# Nanobody substitutions against a WYL domain-containing protein

The target is a WYL domain-containing protein from Planctomycetaceae.

Target sequence: MRQSSRTVSVKIRFESQAAQTVSQIIWDKSQEIRKLKGGAIEFRARVGDLEQMTDWLLSFGNQAEVISPPSLRKLIKTRISEMSQIYSKKSSRN

Starting nanobody, numbered sequentially: QVQLQESGGGLVQAGGSLRLSCAASGSIFSINIMGWYRQAPGKQRELVAHSFLSGSTKYADSVKGRFTISRDNAKNTVYLQMNSLKPEDTAVYYCNALIRLESSLPGAYWGQGTQVTVSS

The two are predicted to dock like this:
């Protein structure tokens, strides 16, 4: 059966400490992991739920970077922006 | 320092049910993902199910509709209800958790495994 279901190809860079953890996890059966310099990895997979992926990636803080797709990068950027505003002292209630 | 302890495995006839439990103990700051993997002799370890802190779950295709993962965050415990068991489900089942100790990044932790044997 062709996979016309709504999956999106993602490419994530995990830095070395997170890479060690991520390499022990099968997030999705489609995943492929490629080792990079310095112990980092490139993680690729086809995923159907970008919100679930976003929640997982945020757990790694600055040790995970979405390389593609732009829609997932935007989800991460939005979450980070909202979090940053909570910690701004004297931030507007706007 | 962190211990994951599985229980509930055993021998069961095809069509039967088992419930696995796994409790995490030790100096735990937080647990993000808890889940189950399994490995049959001569096979690669495979994902069975994950339960995310958010309440989201993910299942392997081979167990969807038959297995249910749940967690009790107050007890740092994850459960796997396995119904309609098949001989193909025979494997050692391993608990897995992504755990933050104090100020560290999440690390992956594994239990010792519990044998599930499904006879025909």
């Amino acid at each position: 059966m062709r996979q016309s279901s709504r999956t999106v190809s993602v490419k994530i860079r995990f830095e070395s400490q997170a890479a060690q953890t991520v390499s022990q996890i099968i997030w999705d059966k489609s995943q492929e992991i490629r080792k990079l310099k310095g112990g980092a990895i490139e993680f690729r997979a086809r995923v159907g739920d970008l919100e679930q992926m976003t929640d997982w990636l945020l757990s790694f803080g600055n040790q995970a970077e979405v390389i593609s797709p732009p829609s997932l990068r935007k989800l991460i950027k939005t979450r980070i922006s909202e979090m940053s505003q909570i910690y701004s002292k004297k931030s507007s209630r706007n | 320092q962190v211990q994951l302890q599985e229980s509930g495995g055993g021998l069961v006839q095809a069509g039967g049910s088992l419930r696995l439990s796994c409790a995490a103990s030790g100096s735990i700051f937080s647990i993000n993902i808890m889940g189950w993997y399994r490995q049959a002799p001569g096979k690669q370890r495979e994902l069975v199910a994950h339960s995310f802190l958010s309440g989201s779950t993910k299942y392997a295709d081979s167990v969807k509709g038959r297995f249910t993962i749940s967690r009790d965050n107050a007890k740092n415990t994850v459960y796997l209800q396995m119904n309609s068991l098949k001989p193909e489900d025979t494997a050692v089942y391993y608990c897995n958790a992504l755990i933050r100790l104090e100020s560290s990044l999440p690390g992956a932790y594994w239990g010792q495994g519990t044998q599930v044997t499904v006879s025909s």

All structures here are computed rather than measured, as is every judgment that binding rises, falls or holds steady.

## 1. Leu98→Asp

The binder's Leu98, in CDR3, rests against target Thr21 and Ile25. How does binding shift, if at all, with Leu98→Asp?

It is predicted to shift downward, and the binder cannot be placed reliably. A carboxylate probably suits this largely nonpolar patch poorly.

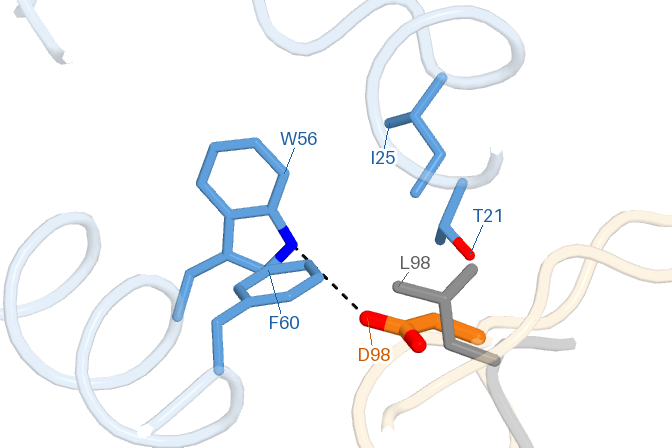
Leu98→Asp near target Thr21, Ile25, Trp56 and Phe60, with the old side chain gray, the new one orange and target residues blue. Throughout, dashed lines are the polar contacts of just the one model drawn; the discussion ignores those that don't recur across predictions.

## 2. Ile33→Leu, Lys58→His

Ile33 in CDR1 contacts target Trp56. Lys58 in CDR2 lies against target Trp27 and forms a salt bridge with Asp28. Could Ile33→Leu with Lys58→His boost binding?

No, predicted binding falls. Leu33 only grazes target Ile25, and His58 just brushes Trp27 and Asp28. Losing the salt bridge may contribute, though neither substitution is isolated.

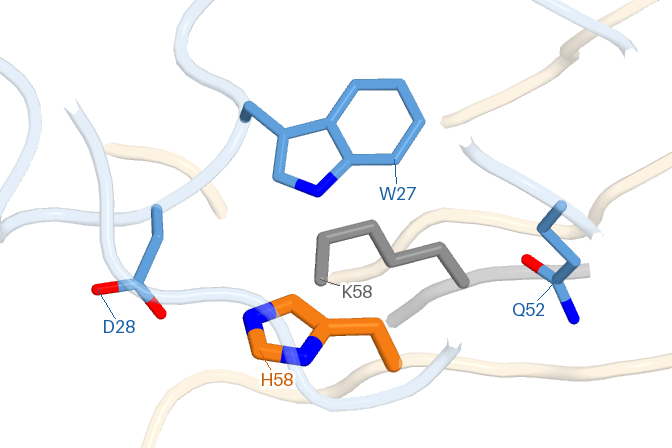
Lys58→His beside target Trp27, Asp28 and Gln52.

## 3. Ser54→Asp, Thr57→Glu, Ala108→Gly

In CDR2, Ser54 skims target Asp55, and Thr57 makes a backbone hydrogen bond to target Gln52. Ala108 in CDR3 meets target Gln24. What do Ser54→Asp, Thr57→Glu and Ala108→Gly do to complex formation?

It is predicted to be strongly disfavoured, with no dependable binding arrangement. Added negative charge near target Asp55 is one possible cause.

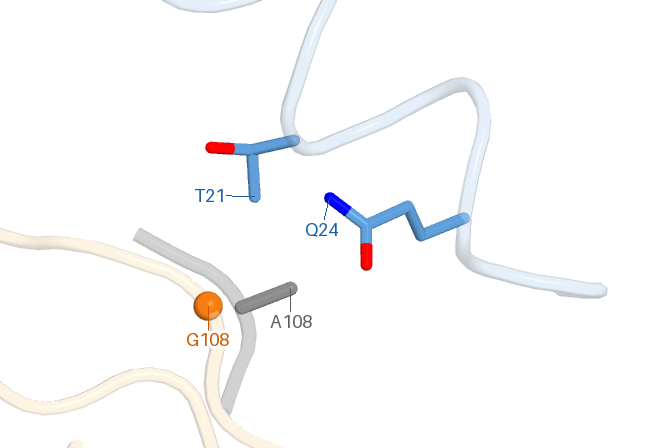
Ala108→Gly overlaid on the earlier pose, near target Thr21 and Gln24.

## 4. Phe52→Gly, Ile99→Glu, Ser104→Val

Phe52 in CDR2 contacts target Trp27, Gln52 and Trp56, while CDR3's Ile99 and Ser104 have no lasting partners. Do Phe52→Gly, Ile99→Glu and Ser104→Val compromise recognition?

No, predicted recognition improves, and this becomes the working design. The binder repositions: framework Gln44 replaces Tyr37 against target Ile26, and Arg45 bonds to that residue backbone to backbone. Gly52 makes no stable contact, while Glu99 and Val104 graze target Ser59 and Gln17, respectively. The new pose may explain the gain, but no single substitution can be credited.

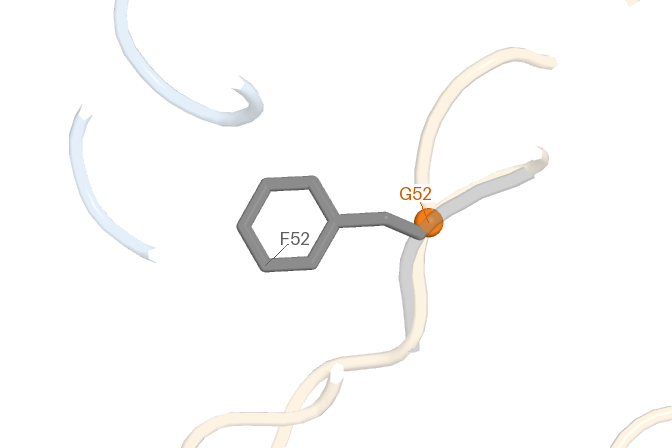
Phe52→Gly, with the old binder overlaid on the new pose and no target residue near enough to draw.

## 5. Lys58→Phe

Lys58 now lies against target Trp27 and Gln52, still paired with Asp28. Is there any binding penalty from Lys58→Phe?

Yes, a large predicted penalty, and the pose becomes uncertain. A ring can offer nonpolar contact but cannot form the salt bridge, suggesting that the charge matters.

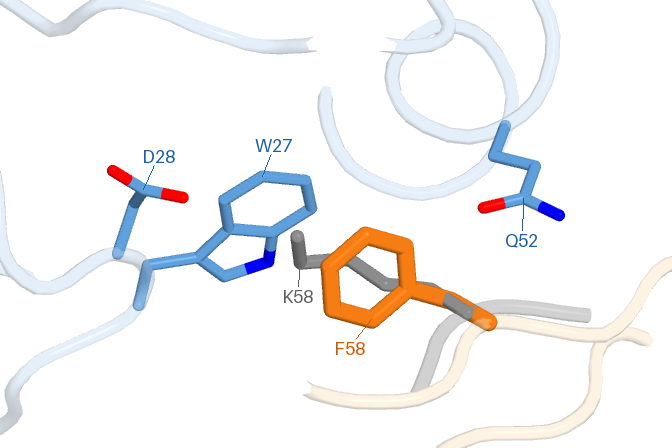
Lys58→Phe beside target Trp27, Asp28 and Gln52.

## 6. Ser54→Arg

Ser54 now hydrogen-bonds to target Asp55. Is Ser54→Arg an upgrade?

It is predicted to be more of a sidegrade, so the working design stands. Arg54 gives up that bond and settles against target Arg79, where like-charge repulsion may offset the added contact.

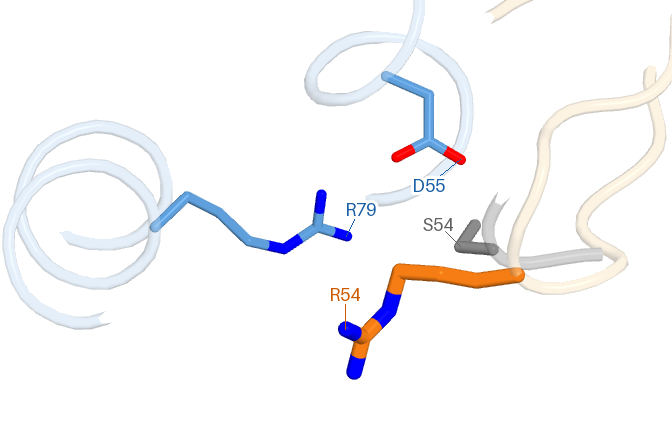
Ser54→Arg near target Asp55 and Arg79.

## 7. Ser56→Thr, Arg100→Lys

Ser56 in CDR2 also hydrogen-bonds to target Asp55, while Arg100 in CDR3 has no persistent contact. How does binding shift with Ser56→Thr and Arg100→Lys?

Predicted binding hardly moves, and neither is kept. Thr56 preserves the hydroxyl and its bond, and Lys100, still positive, merely brushes target Ser59.

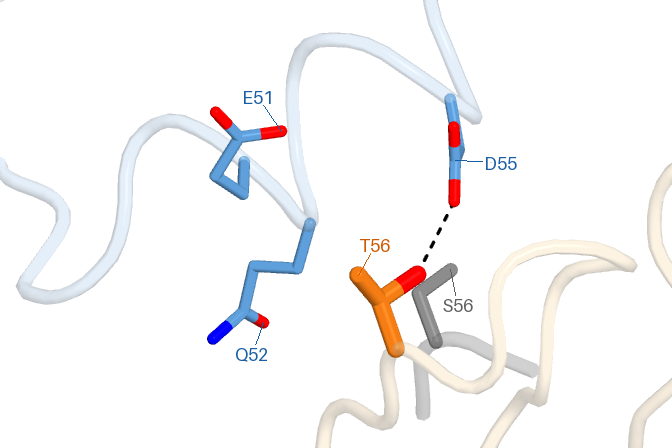
Ser56→Thr near target Glu51, Gln52 and Asp55.

## 8. Gly52→Phe, Lys58→Asn, Val104→Asp

Gly52 has no regular partner, Lys58 pairs with target Asp28, and Val104 skims target Gln17. Could Gly52→Phe, Lys58→Asn and Val104→Asp boost binding?

No, predicted binding drops sharply, and no trustworthy pose emerges. Removing the lysine's charge is again a plausible cause, although the other substitutions could contribute.

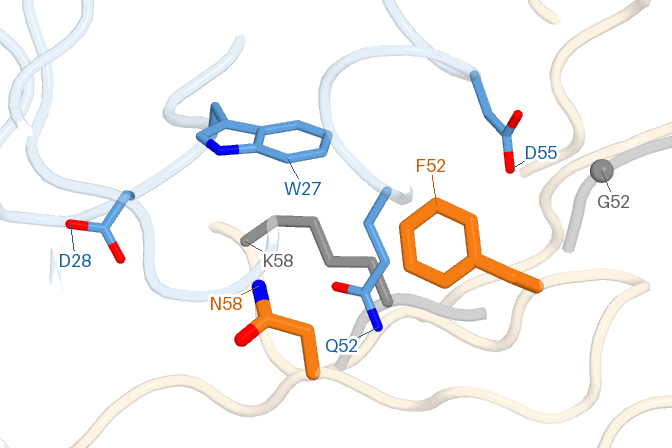
Lys58→Asn and Gly52→Phe near target Trp27, Asp28, Gln52 and Asp55.

## 9. Ser56→Asn, Gly107→Tyr

Ser56 bonds to target Asp55, while Gly107 in CDR3 makes no consistent contact. How do Ser56→Asn and Gly107→Tyr affect complex formation?

It is predicted to be heavily disfavoured, with the binder's placement unresolved. Asparagine might disturb the hydrogen bond, or tyrosine might crowd a loop that needs glycine's flexibility.

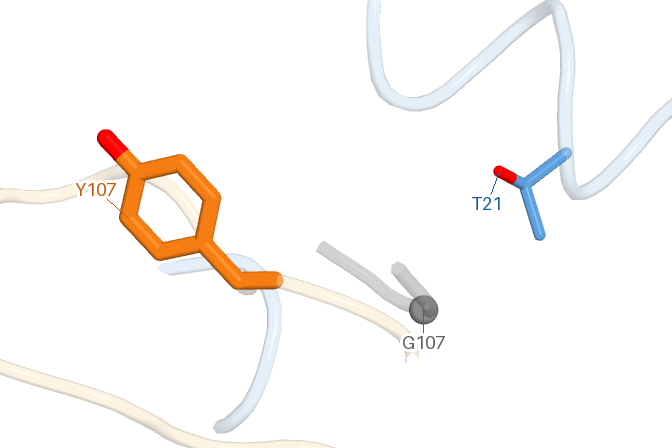
Gly107→Tyr overlaid on the earlier pose, near target Thr21.

## 10. Gly52→Phe

Gly52 still has no stable hold on the target. Does Gly52→Phe alone compromise recognition?

No, recognition is predicted to improve, giving a new working design. The ring sits against target Gln52 and Asp55, probably filling space that glycine left empty. Binder Ser56 now bonds to Gln52, while Ser54 loses its bond and His50 leaves target Trp27 and Trp56. Design 8's loss therefore seems to involve its other substitutions.

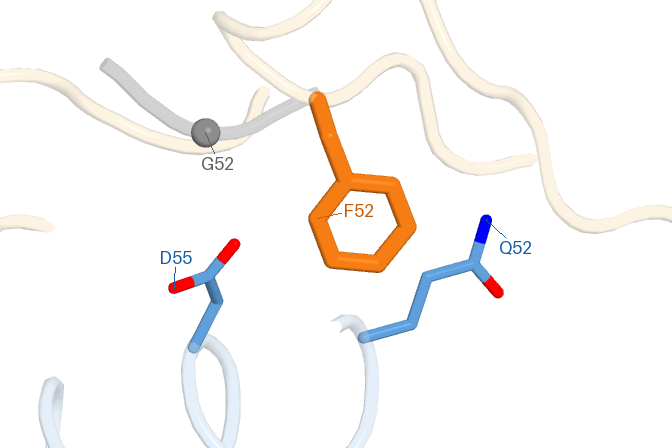
Gly52→Phe beside target Gln52 and Asp55.

## 11. Phe52→Leu, Ser56→Tyr, Pro106→Asn

Phe52 and Ser56 both engage target Gln52, and Pro106 in CDR3 contacts target Gln17 and Gln63. Any penalty from Phe52→Leu, Ser56→Tyr and Pro106→Asn?

Yes, a steep one is predicted, with no reliable pose. Losing the flat ring, enlarging the serine or loosening the proline's backbone could each be responsible.

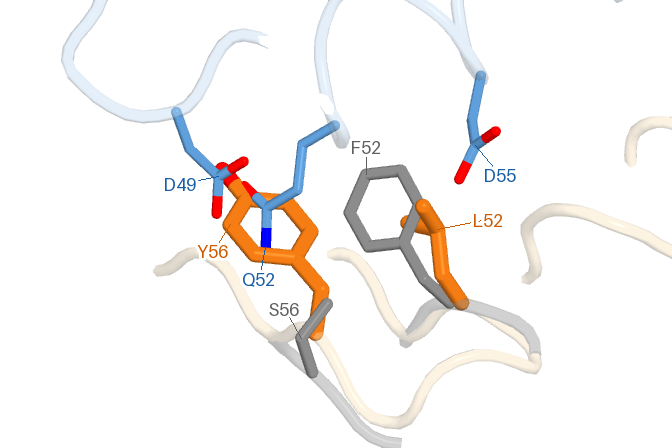
Ser56→Tyr and Phe52→Leu overlaid on the earlier pose, near target Asp49, Gln52 and Asp55.

## 12. Leu101→Tyr

Leu101 in CDR3 nestles against target Met83. Is Leu101→Tyr an upgrade?

No, it is a major predicted downgrade. Tyr101 contacts target Ser59, Phe60 and Gly61 and bonds to Ser59 backbone to backbone, but leaves Met83. Binder Ile33 also loses target Asp55. Leucine's nonpolar fit may be worth more than these new contacts.

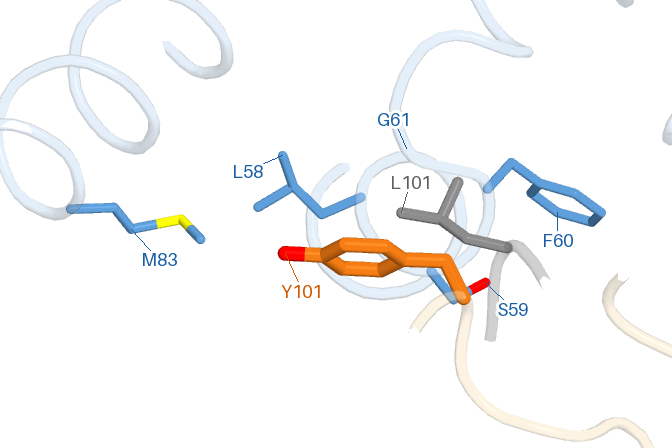
Leu101→Tyr near target Leu58, Ser59, Phe60, Gly61 and Met83, with the old binder overlaid on the new pose.

## 13. Glu102→Ser

Glu102 in CDR3 has no sustained contact with the target. How does binding shift with Glu102→Ser?

It is predicted to shift far downward, leaving the pose in doubt. The contacts do not explain this; an effect on loop shape or overall charge is possible.

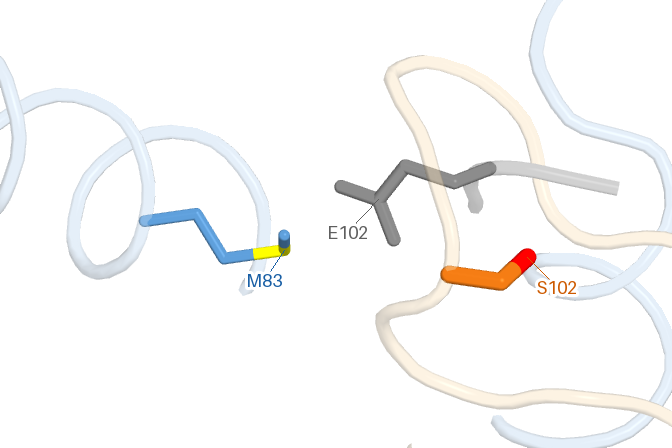
Glu102→Ser overlaid on the earlier pose, near target Met83.

## 14. Lys58→Phe, Glu99→Ile, Glu102→Ser

Lys58 engages target Trp27 and Asp28, Glu99 grazes target Ser59, and Glu102 lacks a fixed partner. Could Lys58→Phe, Glu99→Ile and Glu102→Ser boost binding?

No, predicted binding falls steeply, without a credible pose. Lys58→Phe and Glu102→Ser were each costly alone, so this says little about position 99.

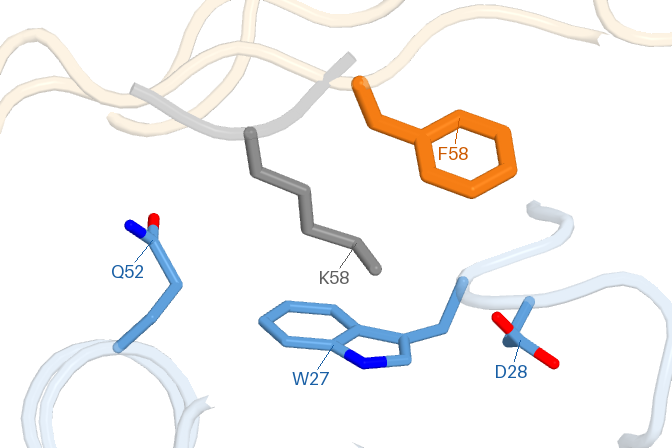
Lys58→Phe near target Trp27, Asp28 and Gln52.

## 15. Ile33→Val, Leu98→Lys, Leu101→Arg

Ile33 contacts target Asp55 and Trp56, Leu98 meets target Ser59, and Leu101 meets target Met83. What do Ile33→Val, Leu98→Lys and Leu101→Arg do to complex formation?

It is predicted to be greatly disfavoured, and the binder finds no convincing position. Placing charges at nonpolar contacts is a likely cause, though the shorter valine may add to it.

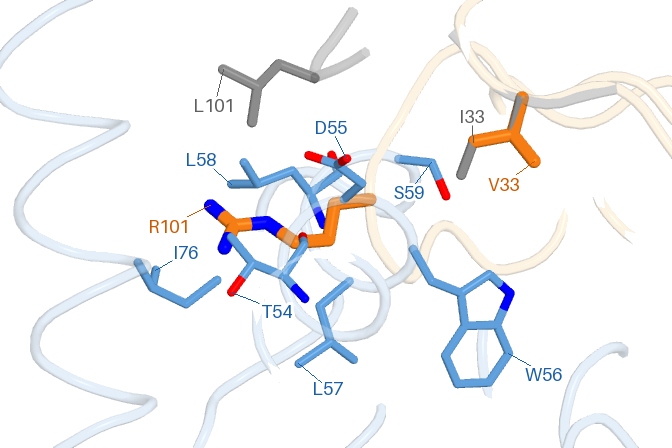
Leu101→Arg and Ile33→Val overlaid on the earlier pose, near target Thr54 through Ser59 and Ile76.

## 16. Leu53→Arg, Leu98→Trp

Leu53 in CDR2 has no enduring contact, and Leu98 lies against target Ser59. Do Leu53→Arg and Leu98→Trp compromise recognition?

No, predicted recognition improves, and both are kept. Trp98 spans target Thr21, Ile25, Trp56, Ser59 and Phe60, and framework Trp110 gains contact with Ile25. Arg53 remains unengaged. The broad indole filling a nonpolar patch is the likelier explanation, although it was not tried alone.

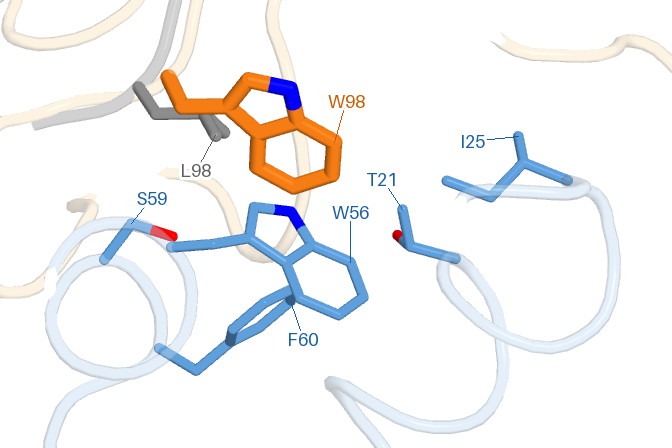
Leu98→Trp among target Thr21, Ile25, Trp56, Ser59 and Phe60.

## What the target wants

Design 16 is the best overall, with a confidently modelled interface and far better predicted binding than the start. It carries Leu53→Arg, Leu98→Trp, Ile99→Glu and Ser104→Val, with Phe52 restored.

Final sequence: QVQLQESGGGLVQAGGSLRLSCAASGSIFSINIMGWYRQAPGKQRELVAHSFRSGSTKYADSVKGRFTISRDNAKNTVYLQMNSLKPEDTAVYYCNAWERLESVLPGAYWGQGTQVTVSS

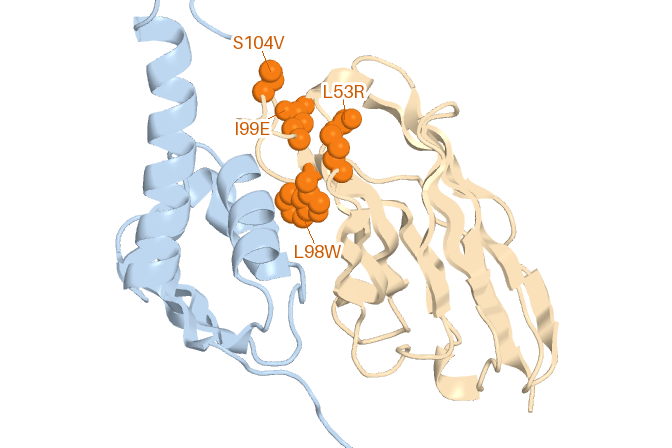
The final complex, with the target pale blue, the binder pale orange and side chains that differ from the start as orange spheres.

The predictions favor a large nonpolar side chain at binder position 98, covering target Ile25, Trp56 and Phe60. They also favor lysine at 58 for target Asp28, phenylalanine at 52 against target Gln52 and Asp55, and leucine at 101 against target Met83. Ile33 on target Trp56 and a small hydroxyl side chain at 56 accompany every improvement, though neither was tested alone.

The framework grips the target's loop: Arg45 and Leu47 bond to Ile26 through their backbones, and Asp61 forms a salt bridge with Lys29.

The predictions argue against charge at 98, loss of the positive charge at 58, tyrosine at 101 and serine at 102. Glu102 appears worth keeping, even though its only contact in the final model is a backbone bond to target Leu58.